Researcher: The target is the FeoB cytosolic helical domain-containing protein from Methanothrix: MPFIPAAASCGVLRLKINKVEEVIKECTALNGKYPKRWLAIKMLEGDERVMEQTRADLSSSQLAKILCIIKAGEAAIK

The starting design is a 69-residue minibinder: SSVEDLKKELASSKKLVKKGQIFEAFNRMEMALDILEDIVEETDDEDARKLYNEAMGVRAVIMALIDAQ

Where do they meet?

Modeller: The binder's helices 2 and 3 lie against the target. Binder F23, F26, M63 and I66 cover a largely nonpolar patch around target Y34, P35, W38 and I41, and Y52 rests on target C10. Acidic binder residues face the target's arginines: E30 pairs with R37, while D34 and E37 pair with R14. None of these binders has been made or tested, so every structure and outcome here is a prediction.

Researcher: Does the mutant with E to L at binder position 37 hold on more tightly?

Modeller: Seemingly yes, with a large predicted gain. The glutamate, on helix 2, lies against target C10 and R14 and forms a salt bridge with R14. Leucine gives up the bridge but keeps the packing. A nonpolar side chain probably suits the cysteine and the arginine's hydrocarbon stem better, especially as binder D34 still supplies a negative charge. This becomes the current lead.

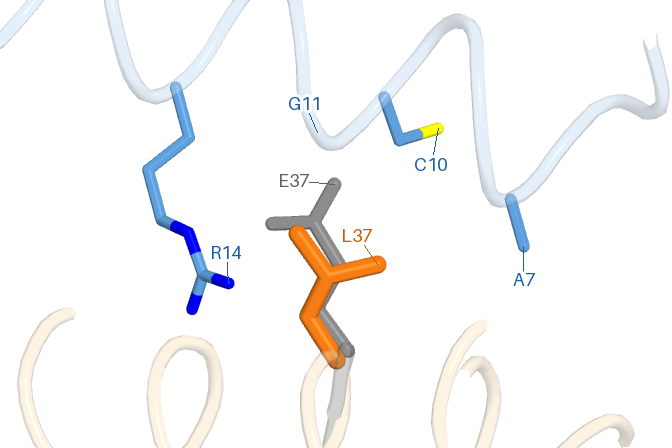
E to L at binder position 37 beside target C10 and R14, with the old side chain gray, the new one orange and target residues blue. Here and below, any dashes link polar atoms that lie close in one sampled model; some don't hold up in repeat predictions, and the text doesn't count them.

Researcher: Do E to P at position 41 and I to F at position 66 make the current lead stick better?

Modeller: No, predicted binding is far worse. Binder E41 pairs with target R14, and I66 nestles against target Y34, P35 and W38, but the mutant has no reliable placement. Proline could distort helix 2, or phenylalanine could crowd the patch; I can't separate the two.

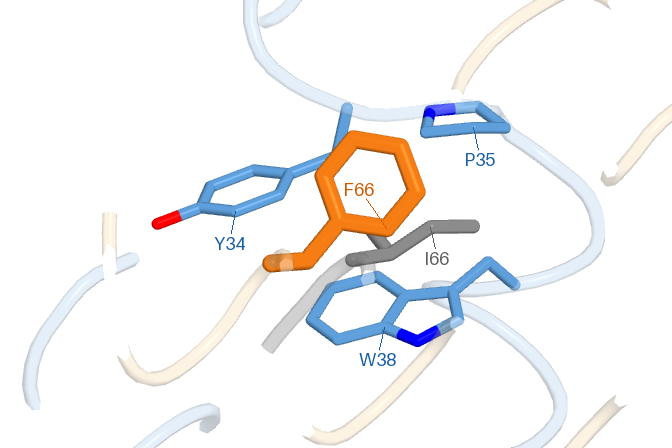
I to F at binder position 66, with target Y34, P35 and W38.

Researcher: Imagine the current lead with E to Y at position 41 and D to W at position 67. How does its affinity compare?

Modeller: It is predicted to be much lower. Binder Y41 reaches target I4 through A7 and C10, hydrogen-bonding to the backbone of P5, while binder W67 spreads over target Y34, W38, R49, V50 and Q53. The original salt bridges go, from position 41 to target R14 and from position 67 to target K42 and R49. Binder L37 also leaves R14, and Y52 leaves C10. The bulky rings may buy new contacts by shifting the binder off better ones.

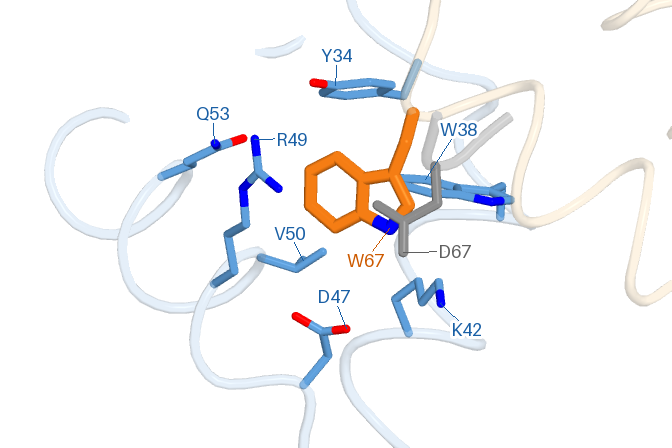
D to W at binder position 67, with target Y34, W38, K42, R49 and Q53.

Researcher: Is E to Y at position 30 an upgrade or a downgrade?

Modeller: A large predicted downgrade. Binder E30, on helix 2, both packs against target R37 and pairs with its charge. With tyrosine, no convincing complex emerges, perhaps because a neutral ring replaces neither the charge nor the fit.

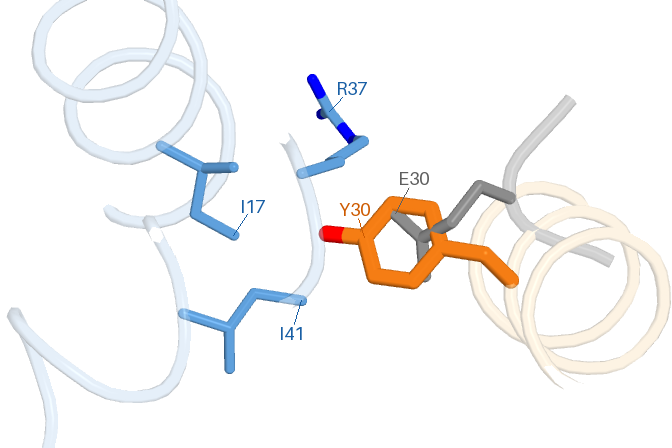
E to Y at binder position 30, with target I17, R37 and I41.

Researcher: Do E to D at position 30 and I to M at position 66 bring a gain in affinity?

Modeller: No, computed affinity falls sharply, and the binder's placement becomes uncertain. Aspartate keeps the charge but may be too short to meet target R37. Methionine lacks isoleucine's branched shape against target Y34, P35 and W38. Either could be responsible.

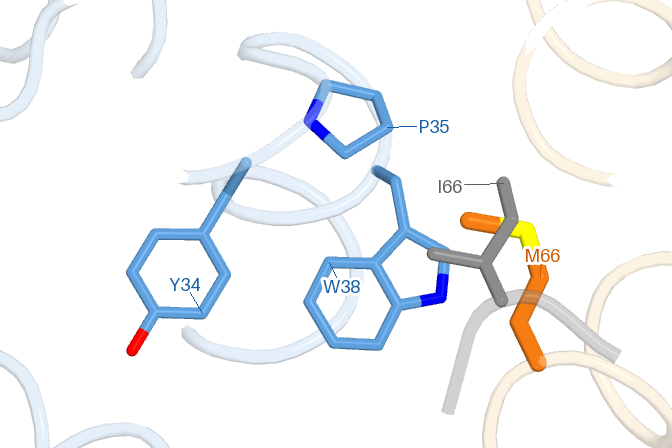
I to M at binder position 66, with target Y34, P35 and W38.

Researcher: Does F to L at position 26 tighten the grip?

Modeller: Seemingly not; the predicted grip is far looser. Binder F26 sits centrally, against target P35, R37, W38 and I41, and the leucine mutant finds no dependable binding position. Since leucine is also nonpolar, the ring's size and flat face probably matter.

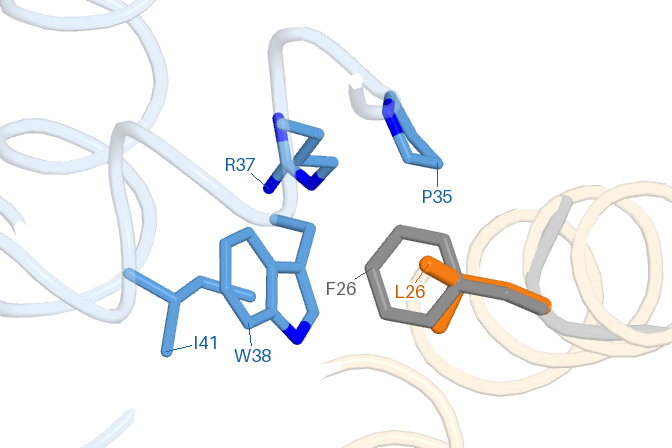
F to L at binder position 26, laid onto the earlier design's pose, with target P35, R37, W38 and I41.

Researcher: Does E to Q at position 30 improve binding?

Modeller: No, predicted binding is worse. Glutamine still lies against target R37 but cannot form the salt bridge. Binder D34 switches from target R14 to R37, while binder F26 loses target I41 and Y52 loses target C10. Glutamine is nearly the same shape as glutamate, so the charge seems to help hold the interface in register.

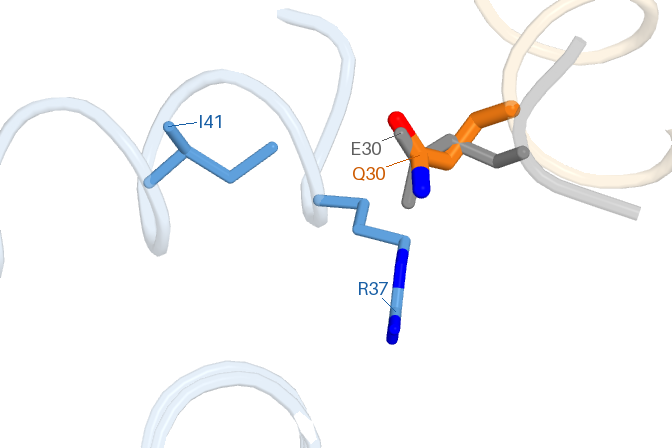
E to Q at binder position 30, with target R37 and I41.

Researcher: Suppose the only differences from the current lead are D to N at position 34 and L to Y at position 37. What happens to affinity?

Modeller: It is expected to be lower. Binder D34 has a salt bridge and a backbone hydrogen bond with target R14; asparagine manages only hydrogen bonding. Binder Y37 keeps the packing on target C10 and R14 and adds a hydrogen bond to the backbone of target A7, but binder Y52 comes off C10. Lost charge, added bulk or both could be the cost.

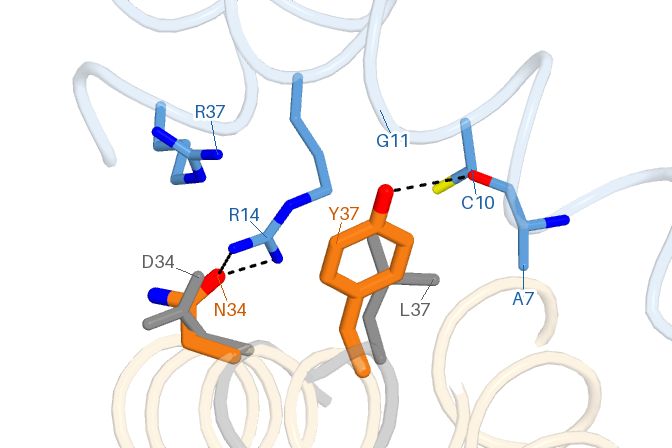
L to Y at binder position 37 and D to N at position 34, with target A7, C10, R14 and R37.

Researcher: Upgrade or downgrade: F to Y at position 23 with Y to H at position 52?

Modeller: A steep downgrade in the prediction. Binder F23 lies along the target loop of K33, Y34 and P35. Tyrosine hydrogen-bonds to the K33 backbone but packs against P35 alone. On helix 3, histidine only grazes target C10, where Y52 rests against it. Thinner packing at these two sites may outweigh the new bond.

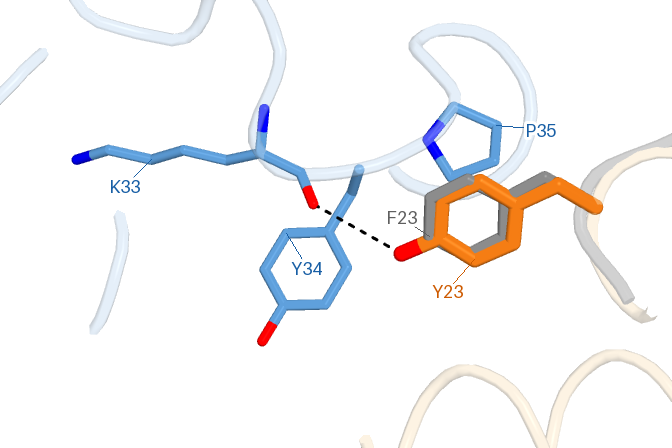
F to Y at binder position 23, with target K33, Y34 and P35.

Researcher: Is E to W at position 30 a gain-of-affinity mutation?

Modeller: No, predicted affinity drops heavily, with no trustworthy pose. Tryptophan removes the charge facing target R37 and adds bulk. Both aromatics fare worse here than glutamine, suggesting that size adds a penalty to the lost salt bridge.

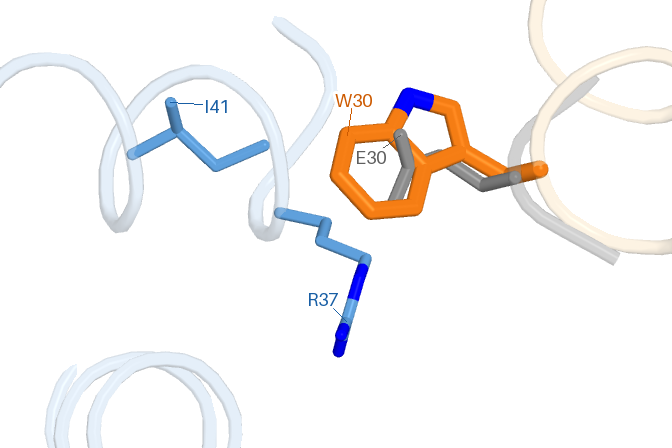
E to W at binder position 30, laid onto the earlier design's pose, with target R37 and I41.

Researcher: Does the binder hold on more tightly with M to F at position 63 and D to E at position 67?

Modeller: Seemingly not; the modelled hold is far weaker, and no clear pose remains. Binder M63 fits against target W38, I41 and K42, with a backbone hydrogen bond to W38. A rigid ring may not fit where flexible methionine does, though lengthening the acid that pairs with target K42 and R49 could also hurt.

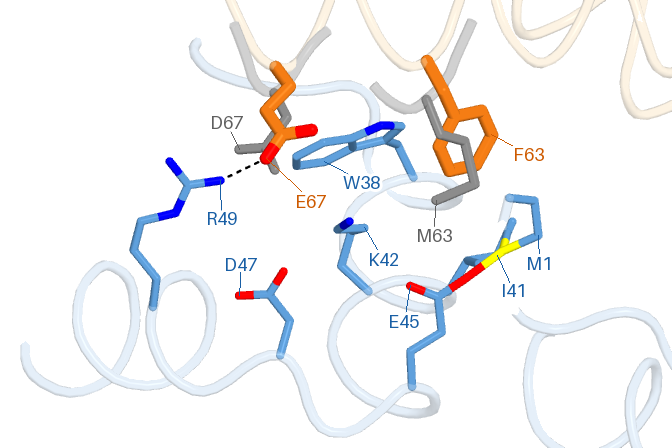
M to F at binder position 63 and D to E at position 67, with target W38, I41, K42 and R49.

Researcher: Do M to R at position 31 and D to P at position 67 make it stick better?

Modeller: Yes, predicted binding improves. Neither residue at binder position 31 makes lasting contact with the target. Proline at 67 stays against target W38, giving up the salt bridges to target K42 and R49 but also removing a negative charge near target D47. That relief may help, and so near the chain's end proline has little helix to disrupt. Neither mutation can take the credit alone, and the current lead now carries both.

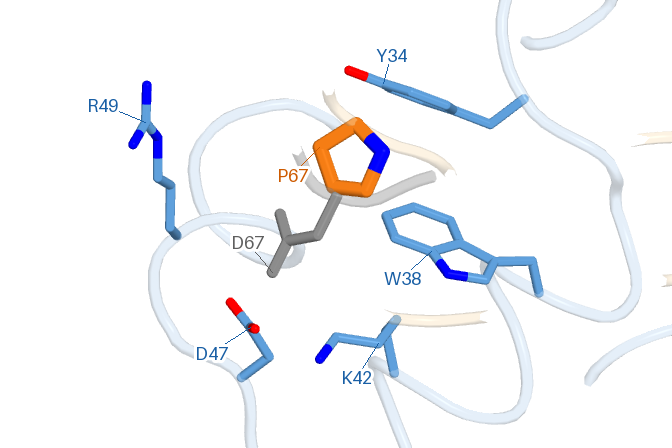
D to P at binder position 67, with target W38, K42, D47 and R49.

Researcher: Picture that lead with K to E at position 15 and L to I at position 37. Where does affinity land?

Modeller: Higher, by the prediction. Binder position 15, on helix 1, has no persistent target contact before or after. Isoleucine meets target C10 and R14 as leucine does, and binder V40 now joins in against C10. The branched shape may let helix 2 settle more snugly, although the distant charge reversal could contribute. Both mutations enter the current lead.

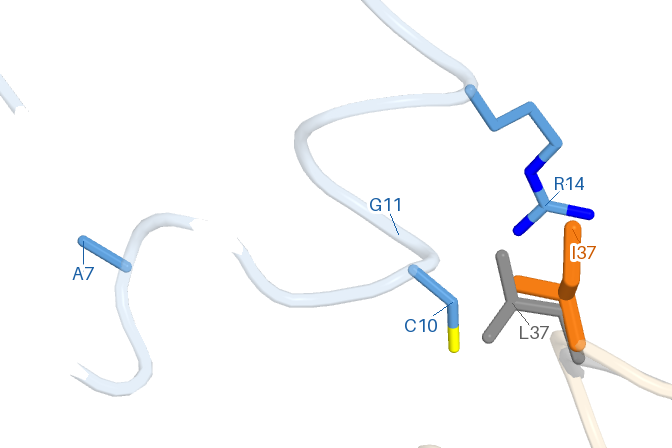
L to I at binder position 37, with target A7, C10, G11 and R14.

Researcher: Is D to G at position 34 with I to L at position 37 an upgrade or a downgrade?

Modeller: A large computed downgrade, with no credible docking. Leucine serves against target C10 and R14 in earlier leads, so glycine is the stronger suspect. It removes binder D34's salt bridge to target R14 and tends to loosen helices.

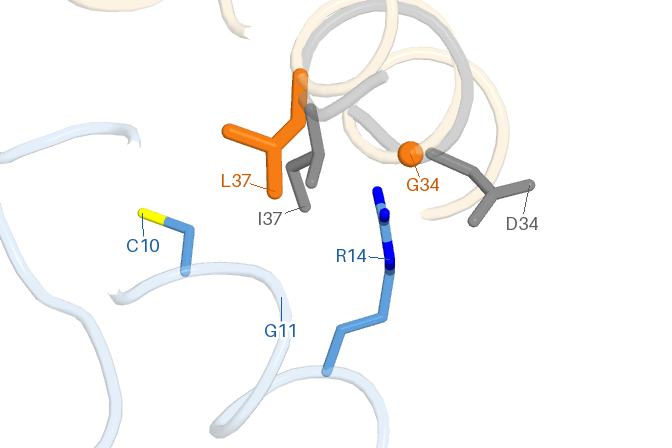
I to L at binder position 37 and D to G at position 34, with target C10, G11 and R14.

Researcher: Does D to F at position 34 raise affinity?

Modeller: No, it greatly reduces predicted affinity, and the complex is no longer well defined. Phenylalanine suits a helix better than glycine but offers target R14 no charge either. Every mutant replacing this aspartate loses ground, which points to a need for the acid.

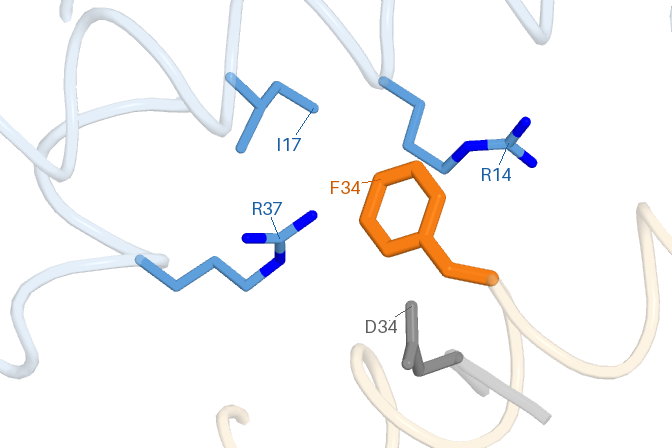
D to F at binder position 34, with target R14, I17 and R37.

Researcher: Is the hold tighter with F to L at position 26 and I to A at position 37?

Modeller: Seemingly not; it is predicted to be much weaker, without a settled pose. Leucine at 26 shrinks the side chain facing target P35, R37, W38 and I41, and is very costly on its own in an earlier lead. Alanine probably covers less of target C10 and R14, but its effect is masked.

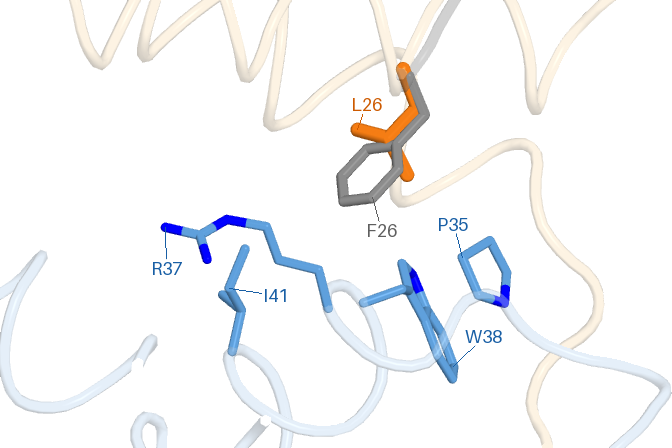
F to L at binder position 26, laid onto the earlier design's pose, with target P35, R37, W38 and I41.

Researcher: Do I to M at position 37 and Y to F at position 52 improve binding?

Modeller: No, predicted binding is far worse. Binder M37 still meets target C10 and R14, and binder F52 still meets C10. Only the contact between binder V40 and C10 disappears, which hardly explains so large a drop.

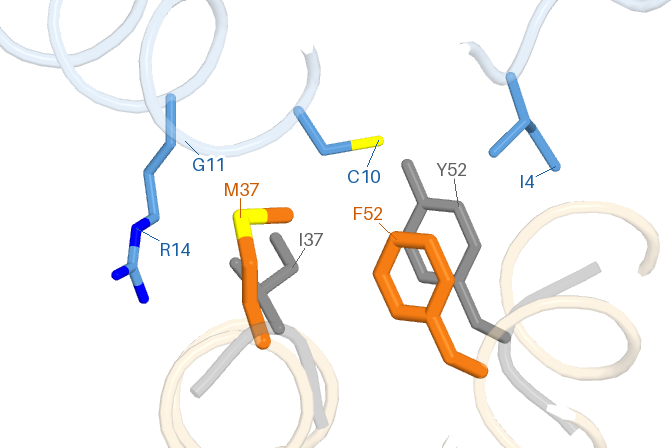
I to M at binder position 37 and Y to F at position 52, with target I4, C10, G11 and R14.

Researcher: Which design is best overall?

Modeller: The current lead, with K to E at position 15, M to R at position 31, E to I at position 37 and D to P at position 67. It has a confidently modelled interface and is predicted to bind far better than the start: SSVEDLKKELASSKELVKKGQIFEAFNRMERALDILIDIVEETDDEDARKLYNEAMGVRAVIMALIPAQ

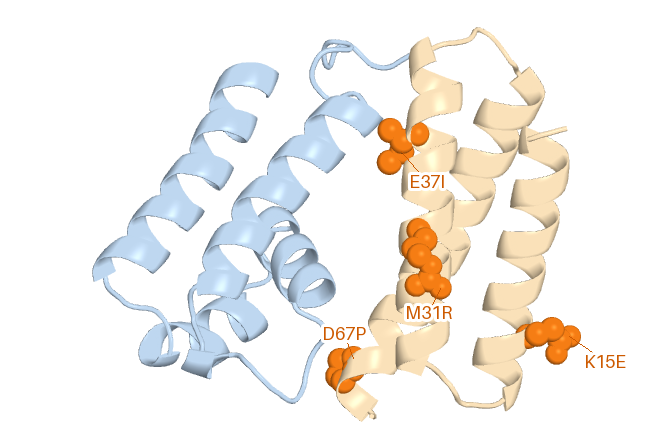
The whole final complex, with the target pale blue, the binder pale orange and side chains that differ from the start as orange spheres.

Researcher: So what does this target want from a binder?

Modeller: The predictions favor nonpolar packing in two places, with acids between them. Around target P35, W38 and I41, they favor the ring of binder F26, supported by F23, M63, I66 and P67, though the evidence for those four comes from paired mutations. Around target C10, they favor isoleucine or leucine at binder position 37, with V40, E41 and Y52 alongside. In between, binder E30 pairs with target R37 and binder D34 with target R14, which binder D38 also reaches in the final design.

The predictions argue against shrinking binder F26, neutralizing E30 or D34, or putting aromatics in place of those acids. They also caution against counting on new contacts from bulky rings at the edges. Salt bridges need judging individually: the best design does without those at binder positions 37 and 67, while those at 30 and 34 appear to anchor the interface.